Researcher: The target is a bacterial EVE domain-containing protein: MNYWLLKTEPETFSWADLARDKKASWDGVRNFKARSNLKAMKKGDWAFIYHTGDEKSVVGIAEVAKEFYPEPKDPDWVQVDLKPVRPLAAPVSLATIKADKTLAEMILVKVARLSVQPVKAEEFNRIVHLSEK

The starting binder is a 118-residue nanobody: EVQLVESGGGLVQPGGSLTLSCAASGFTFSKYRMAWYRQAPGKKRELVAAITRGGVTDYMDSVKGRFTISRDNAKNSVYLQMNSLRAEDTAVYYCARFRIGRIDDLSWGQGTLVTVSS

Co-folded model of the target and the binder:
């Protein structure tokens, strides 16, 4: 199982939308590195949903339900299907993540521009732990 | 109705420069990510550059360092500054809007022709 983080603007598509709909096609990604990361996702992988903007927080966990396939309107770009696993017990803010020394090398901390990124298992577990206490 | 109107195309010598503009209407421009695509004769449409709502940019490899995408939310406009133009940049250029998770909102304008020829 690999772990990921997906950034979204919550006023456009939120964790709550995913949870309500029980599934989503995670599409509209137009960053070349993010596209490469989508192509590397495997069915059963888990992904954090991160709300950008004013929230700047990890809020939920999704599962890759279907591996990458072409977007209908733009087949050079790809989408994956997600299903919700569960919300985090409490949101974990970017500020909290940046303050945690064990997360200092996390791509979220080091690379501001990447909307689809891998997460190390220890980083994933640490963020879940931070949300539960 | 959603409208994306490109302008600024034309004939230019290799090594020359052009600025493309796209005027947007019929939607809340500041809520959308924007992009430029191009389609050369006999080829499929391809992404050239994209810009987020907050101004973060990304480019296809062959145009990095030569092209700059920008946006002006007050004027509902997106721009592509094209420098050091090459013959392979010859294409119809399309302005596009999109949002993550709402790909049904992806739409293109009618295009503006750029021809790079001596």

Where do they meet?

Modeller: Mostly on target loops. Numbering sequentially along each chain, without an antibody scheme, the binder's CDR3 runs past target Trp26, Asp27, Arg30 and Lys73. CDR1 and CDR2 face target Glu9, and CDR2 also reaches Glu11, Asn31 and Arg113. The framework covers target Arg30, Phe32, Asp74, Asp76 and Trp77. All structures and binding effects here are computed estimates, untested by experiment.

Researcher: What happens to binding in the F98D variant?

Modeller: It likely drops sharply. Phe98 in CDR3 rests against target Gly28 and Arg30, while with aspartate the binder cannot be placed reliably. A charge complementary to the arginine is apparently no substitute for the ring. The starting design remains the baseline.

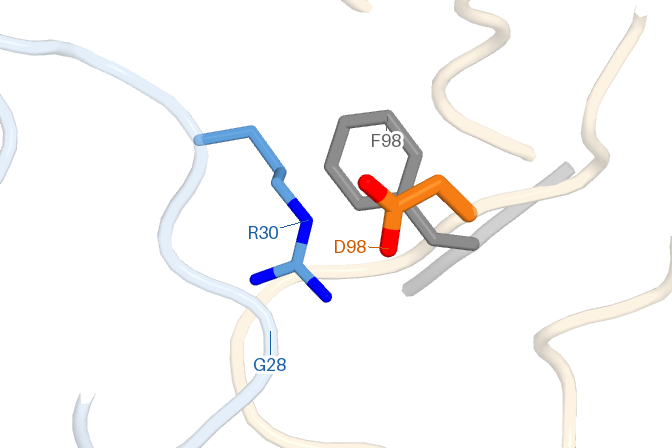
F98D overlaid on the earlier pose near target Gly28 and Arg30, with the old side chain gray, the new one orange and target residues blue. Here and below, any dashes link polar atoms that lie close in one sampled model; a bond that most other predictions lack is treated as absent in the text.

Researcher: How does G101L fare against the baseline?

Modeller: It is predicted to fare better. Gly101 in CDR3 offers only backbone hydrogen bonds to target Asp27. Leucine keeps the backbone pairing and adds contact with target Phe13 and Trp26. Covering those aromatic residues seems to outweigh the packing lost at binder Lys44, Arg99 and Ile100. G101L is carried forward.

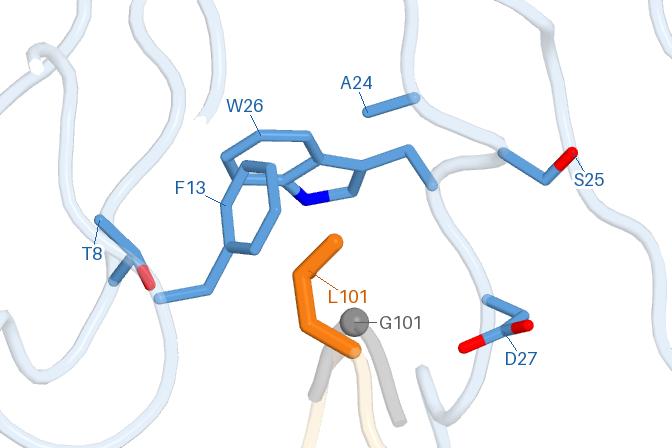
G101L beside target Phe13, Trp26 and Asp27.

Researcher: Does the variant with R33D and L106K bind less or more avidly?

Modeller: Far less avidly, by prediction. In the baseline, Arg33 in CDR1 only grazes target Glu9, while Leu106 in CDR3 lies against target Lys73 and hydrogen-bonds to it through the backbone. The variant has no dependable pose. Each mutation brings like charges together, so either could be responsible.

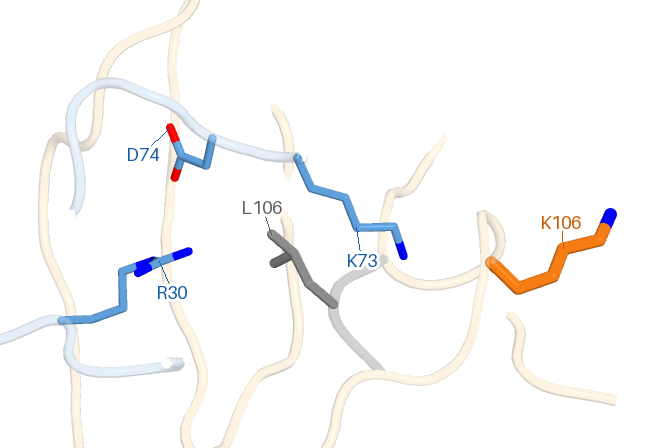
L106K overlaid on the earlier pose near target Arg30, Lys73 and Asp74.

Researcher: True or false: F98W makes the nanobody a weaker binder.

Modeller: True, it is expected to become much weaker. Tryptophan keeps phenylalanine's contact with target Arg30, touches target Gly28 and hydrogen-bonds to that residue's backbone. These added contacts don't explain the loss, though the position may need phenylalanine's particular size and shape.

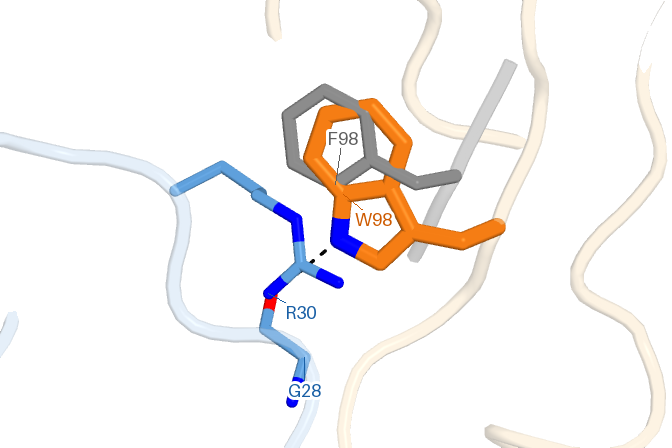
F98W beside target Gly28 and Arg30.

Researcher: With L101N and I103K, does the binder still hold on as well?

Modeller: Yes, about as well in the predictions. Like leucine, binder Asn101 contacts target Phe13 and Trp26, and it adds hydrogen bonding to target Asp27. Further along CDR3, Ile103 touches target Asp27, Gly28 and Glu71; lysine keeps the first of these and hydrogen-bonds to target Ser25. The extra polar contacts bring no net gain, and the baseline stands.

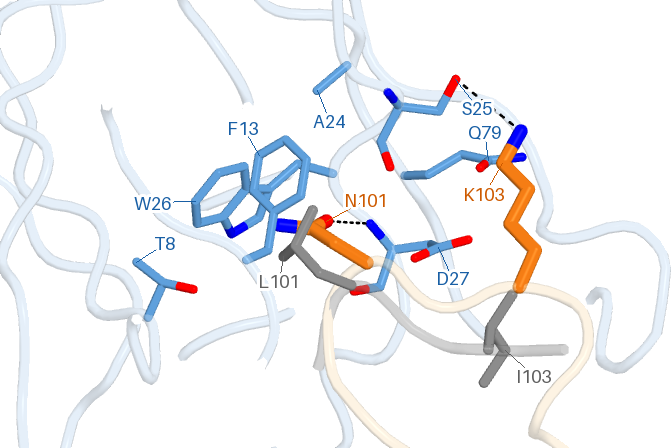
L101N and I103K near target Phe13, Ser25, Trp26 and Asp27.

Researcher: Is L106H likely to harm binding?

Modeller: Yes, likely very harmful. Binder Leu106 sits against target Lys73, and with histidine no trustworthy arrangement emerges. Leucine may suit the hydrocarbon stem of that lysine better than a polar ring does.

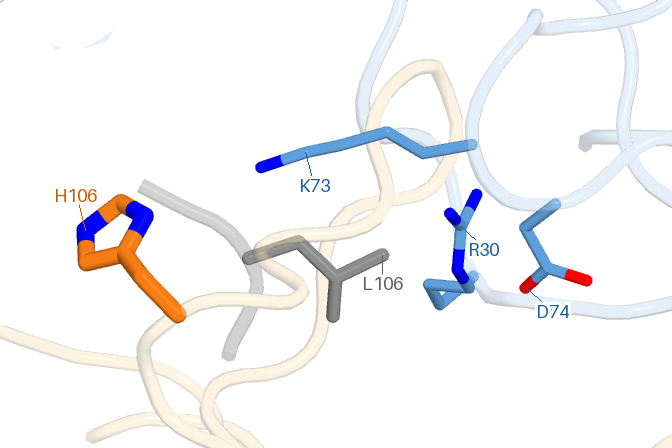
L106H overlaid on the earlier pose near target Arg30, Lys73 and Asp74.

Researcher: What happens to binding with D58Y?

Modeller: It likely falls a long way. Asp58 in CDR2 hydrogen-bonds to target Asn31 and the backbone of target Phe32. With tyrosine, the binder's placement is uncertain. A bulky ring probably cannot reproduce the short carboxylate's bonding geometry.

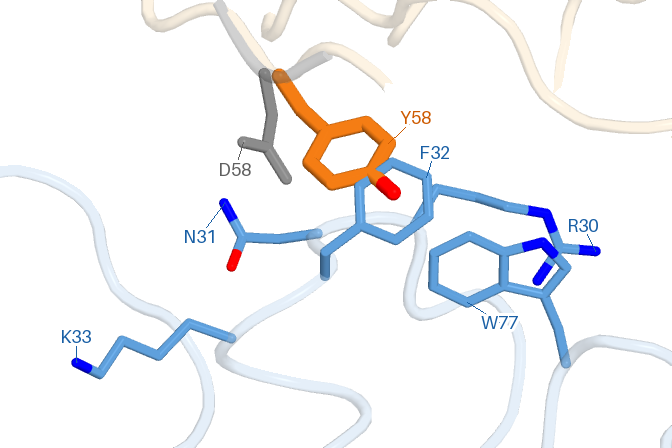
D58Y overlaid on the earlier pose near target Asn31 and Phe32.

Researcher: How does I103K fare by itself?

Modeller: About equally, as modelled. Isoleucine's packing against target Asp27, Gly28 and Glu71 gives way to glancing contact with target Asp27 and Lys73. That suggests this side chain contributes little, although the baseline keeps Ile103.

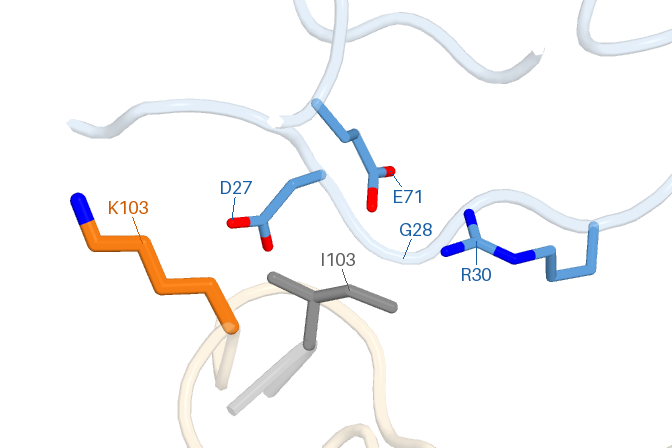
I103K near target Asp27, Gly28 and Glu71.

Researcher: Does the variant with V56D and D104E bind less or more avidly?

Modeller: More avidly, according to the prediction. Val56 in CDR2 leans on target Arg113, and aspartate adds a salt bridge to that contact. In CDR3, Glu104 makes the same backbone hydrogen bond to target Lys73 as Asp104. The new charge pair is a plausible cause, but the mutations come together, so neither earns sole credit. Both join the baseline.

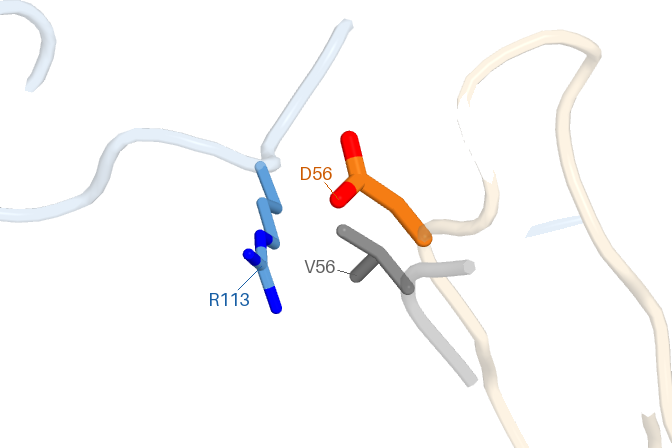
V56D beside target Arg113.

Researcher: True or false: A50L weakens binding.

Modeller: True, computed binding is far weaker. Ala50 in CDR2 hardly reaches target Arg30. Leucine makes fuller contact, but binder Arg33 loses a salt bridge to target Glu9, binder Asp58 loses packing against target Asn31, and binder Leu101 loses a backbone hydrogen bond to target Asp27. The added bulk may push the surfaces out of register.

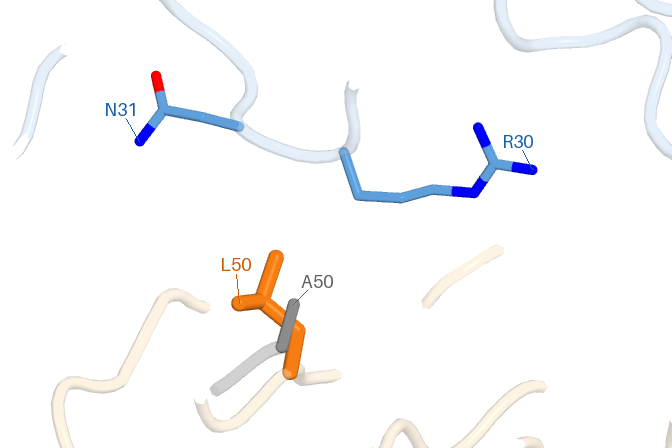
A50L beside target Arg30 and Asn31.

Researcher: Does the variant with A50E and L106Y hold on as well as the baseline?

Modeller: No, it is predicted to hold on far less well. The baseline has Ala50 near target Arg30 and Leu106 against target Lys73, but the variant's pose is too uncertain to assign contacts. Both replacements are larger, so crowding at either position is possible.

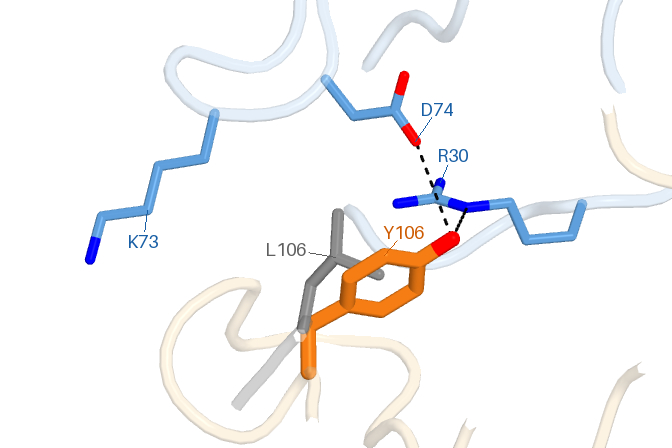
L106Y near target Arg30, Lys73 and Asp74.

Researcher: Is D56K likely to be harmful?

Modeller: Yes, likely harmful. Lysine still touches target Arg113, but aspartate's salt bridge is gone and two positive charges now sit together. This supports a preference for an acid at binder position 56.

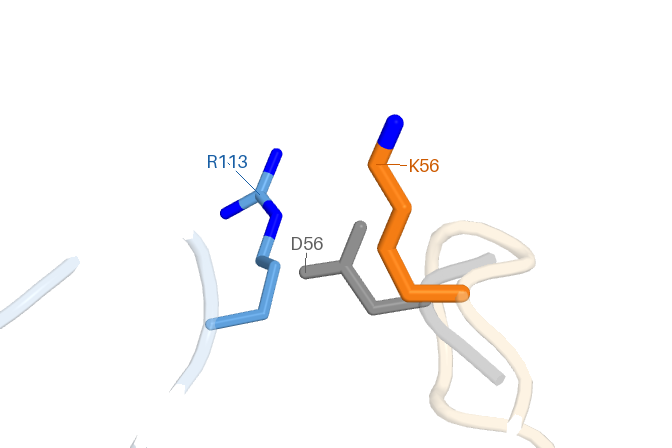
D56K beside target Arg113.

Researcher: What happens to binding in the R33H variant?

Modeller: It likely goes up. Binder Arg33 forms a salt bridge with target Glu9 in the current baseline, whereas histidine only brushes that residue. Binder Arg53 also loses its packing against the same glutamate, though the two are salt-bridged in the variant. The contacts don't account for the gain. R33H is carried forward.

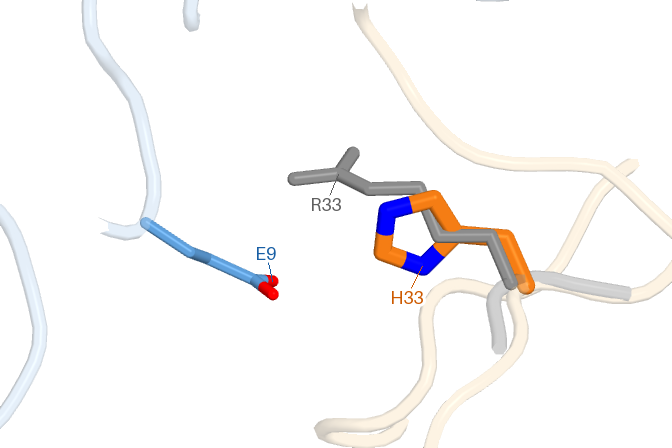
R33H beside target Glu9.

Researcher: How do R53I and E104S fare together?

Modeller: They are predicted to fare worse. Arg53 in CDR2 forms salt bridges with target Glu9 and Glu11, while isoleucine merely rests against the former. Binder Ser104 preserves the backbone hydrogen bond to target Lys73. Losing the positive charge at an acidic patch is the more visible explanation, but neither mutation is isolated.

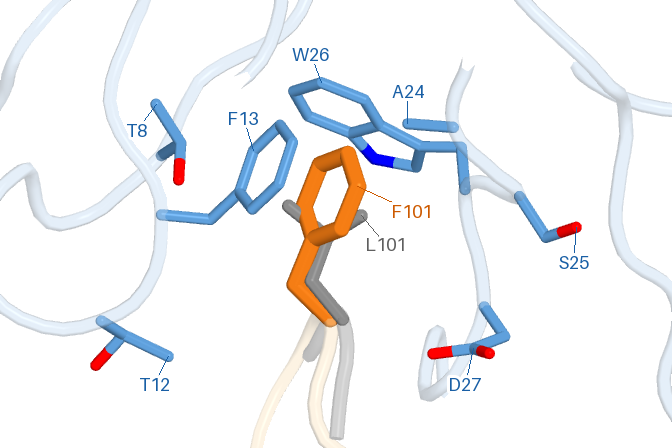
R53I near target Glu9 and Glu11.

Researcher: Does R99Y bind less or more avidly?

Modeller: Before that, one variant belongs between R33H and the R53I and E104S pair, against the same baseline: L101F. It is expected to bind less avidly. Phenylalanine keeps leucine's contacts with target Phe13, Trp26 and Asp27 and spreads onto target Ala24 and Ser25. No lost contact explains this, so perhaps the ring is too large.

R99Y is also modelled to bind less avidly. Arg99 in CDR3 only skims target Thr12 and Gly28, while tyrosine lies against target Glu9 and Thr12 and hydrogen-bonds to both. The contacts don't explain the decline, though the new bonds may not repay stripping water from those polar groups.

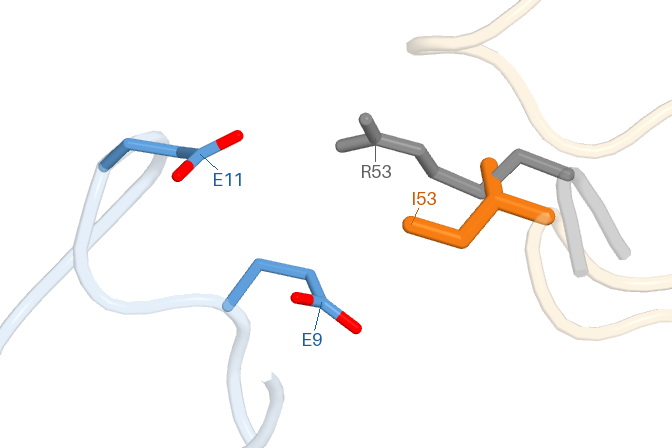
R53I beside target Glu9 and Glu11.



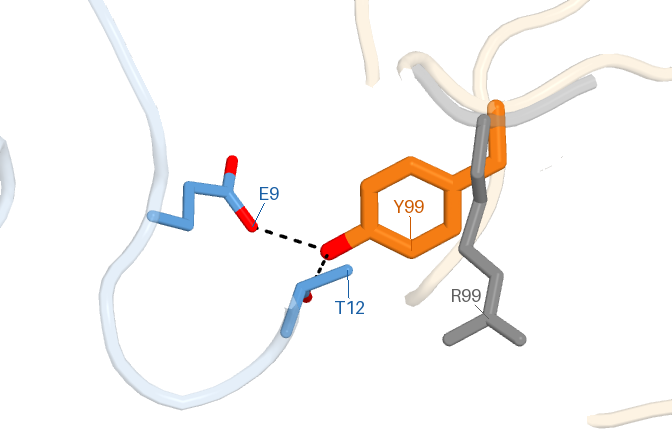
R99Y beside target Glu9 and Thr12.

Researcher: With D56S and L101I, does the binder hold on as well as before?

Modeller: No, it likely holds on less well. Binder Ser56 touches target Arg113, as does Asp56, which shows no salt bridge in this baseline. Binder Ile101 retains leucine's contacts with target Phe13, Trp26 and Asp27. The contacts leave the cause open, and either the lost charge or isoleucine's different branching could matter.

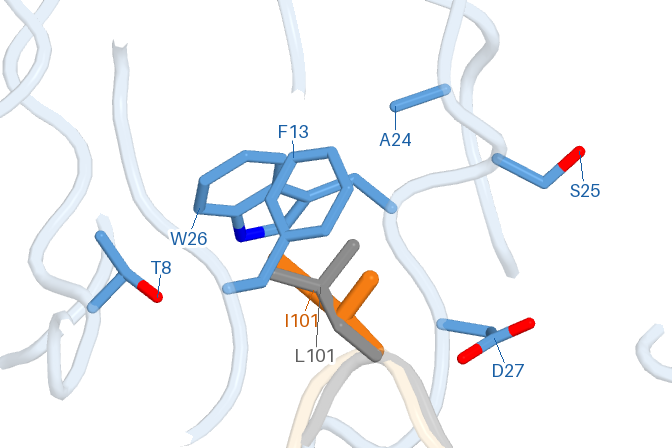
L101I near target Phe13, Trp26 and Asp27.

Researcher: Are L101G and E104R together likely to harm binding?

Modeller: Yes, likely harmful. Glycine keeps the backbone bonds to target Asp27 but gives up target Phe13 and Trp26. Binder Arg104 loses the backbone hydrogen bond to target Lys73, and binder Arg53 loses its salt bridge to target Glu9. This agrees with the earlier preference for leucine over glycine, though E104R may contribute.

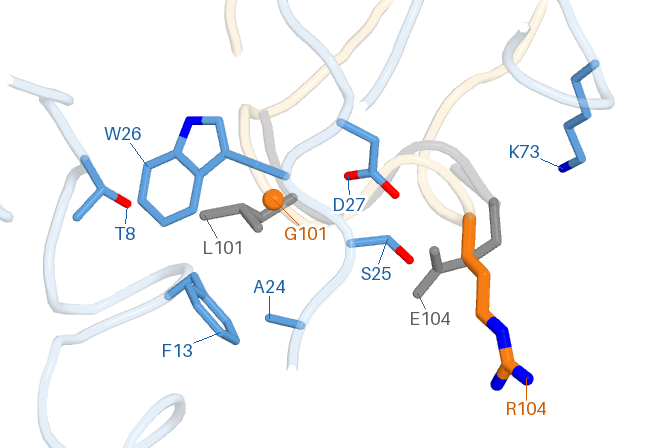
L101G and E104R near target Phe13, Trp26, Asp27 and Lys73.

Researcher: Which design ranks highest overall?

Modeller: The one carrying R33H, V56D, G101L and D104E. It is predicted to be far better than the start, and its interface is modelled with confidence: EVQLVESGGGLVQPGGSLTLSCAASGFTFSKYHMAWYRQAPGKKRELVAAITRGGDTDYMDSVKGRFTISRDNAKNSVYLQMNSLRAEDTAVYYCARFRILRIEDLSWGQGTLVTVSS

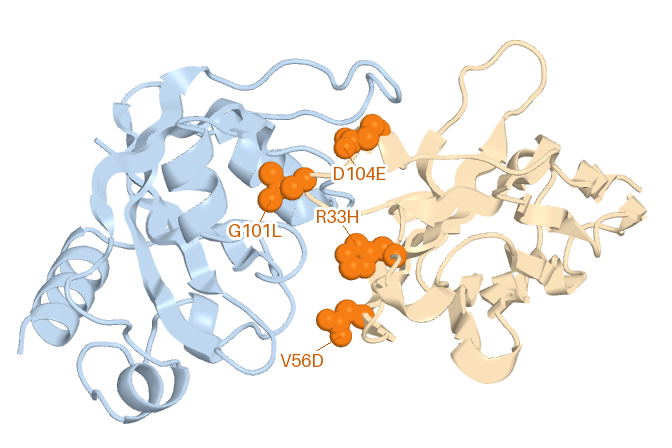
The whole final complex, with the target pale blue, the binder pale orange and side chains that differ from the start as orange spheres.

Researcher: What does this target want from a binder?

Modeller: The predictions favor a CDR3 whose backbone hydrogen-bonds to target Asp27 and Lys73, with binder Phe98 against target Arg30 and binder Leu106 against target Lys73. Binder position 101 suits a medium-sized side chain over target Phe13 and Trp26: leucine, or perhaps asparagine. Position 103 tolerates lysine as well as isoleucine.

In CDR2, they favor a small Ala50, Asp58 for bonding to target Asn31 and Phe32, and probably complementary charges, with binder Arg53 facing target Glu9 and Glu11 and binder Asp56 facing target Arg113. In CDR1, His33 outranks arginine. Framework Tyr37, Lys44, Leu47 and Met60 complete the interface, though no variant probes them.

They argue against extra bulk at binder positions 50, 58, 98 and 101, aspartate at 98, tyrosine at 99, lysine at 56, and replacing Leu106. On this surface, a side chain that makes more contacts is often predicted to bind worse.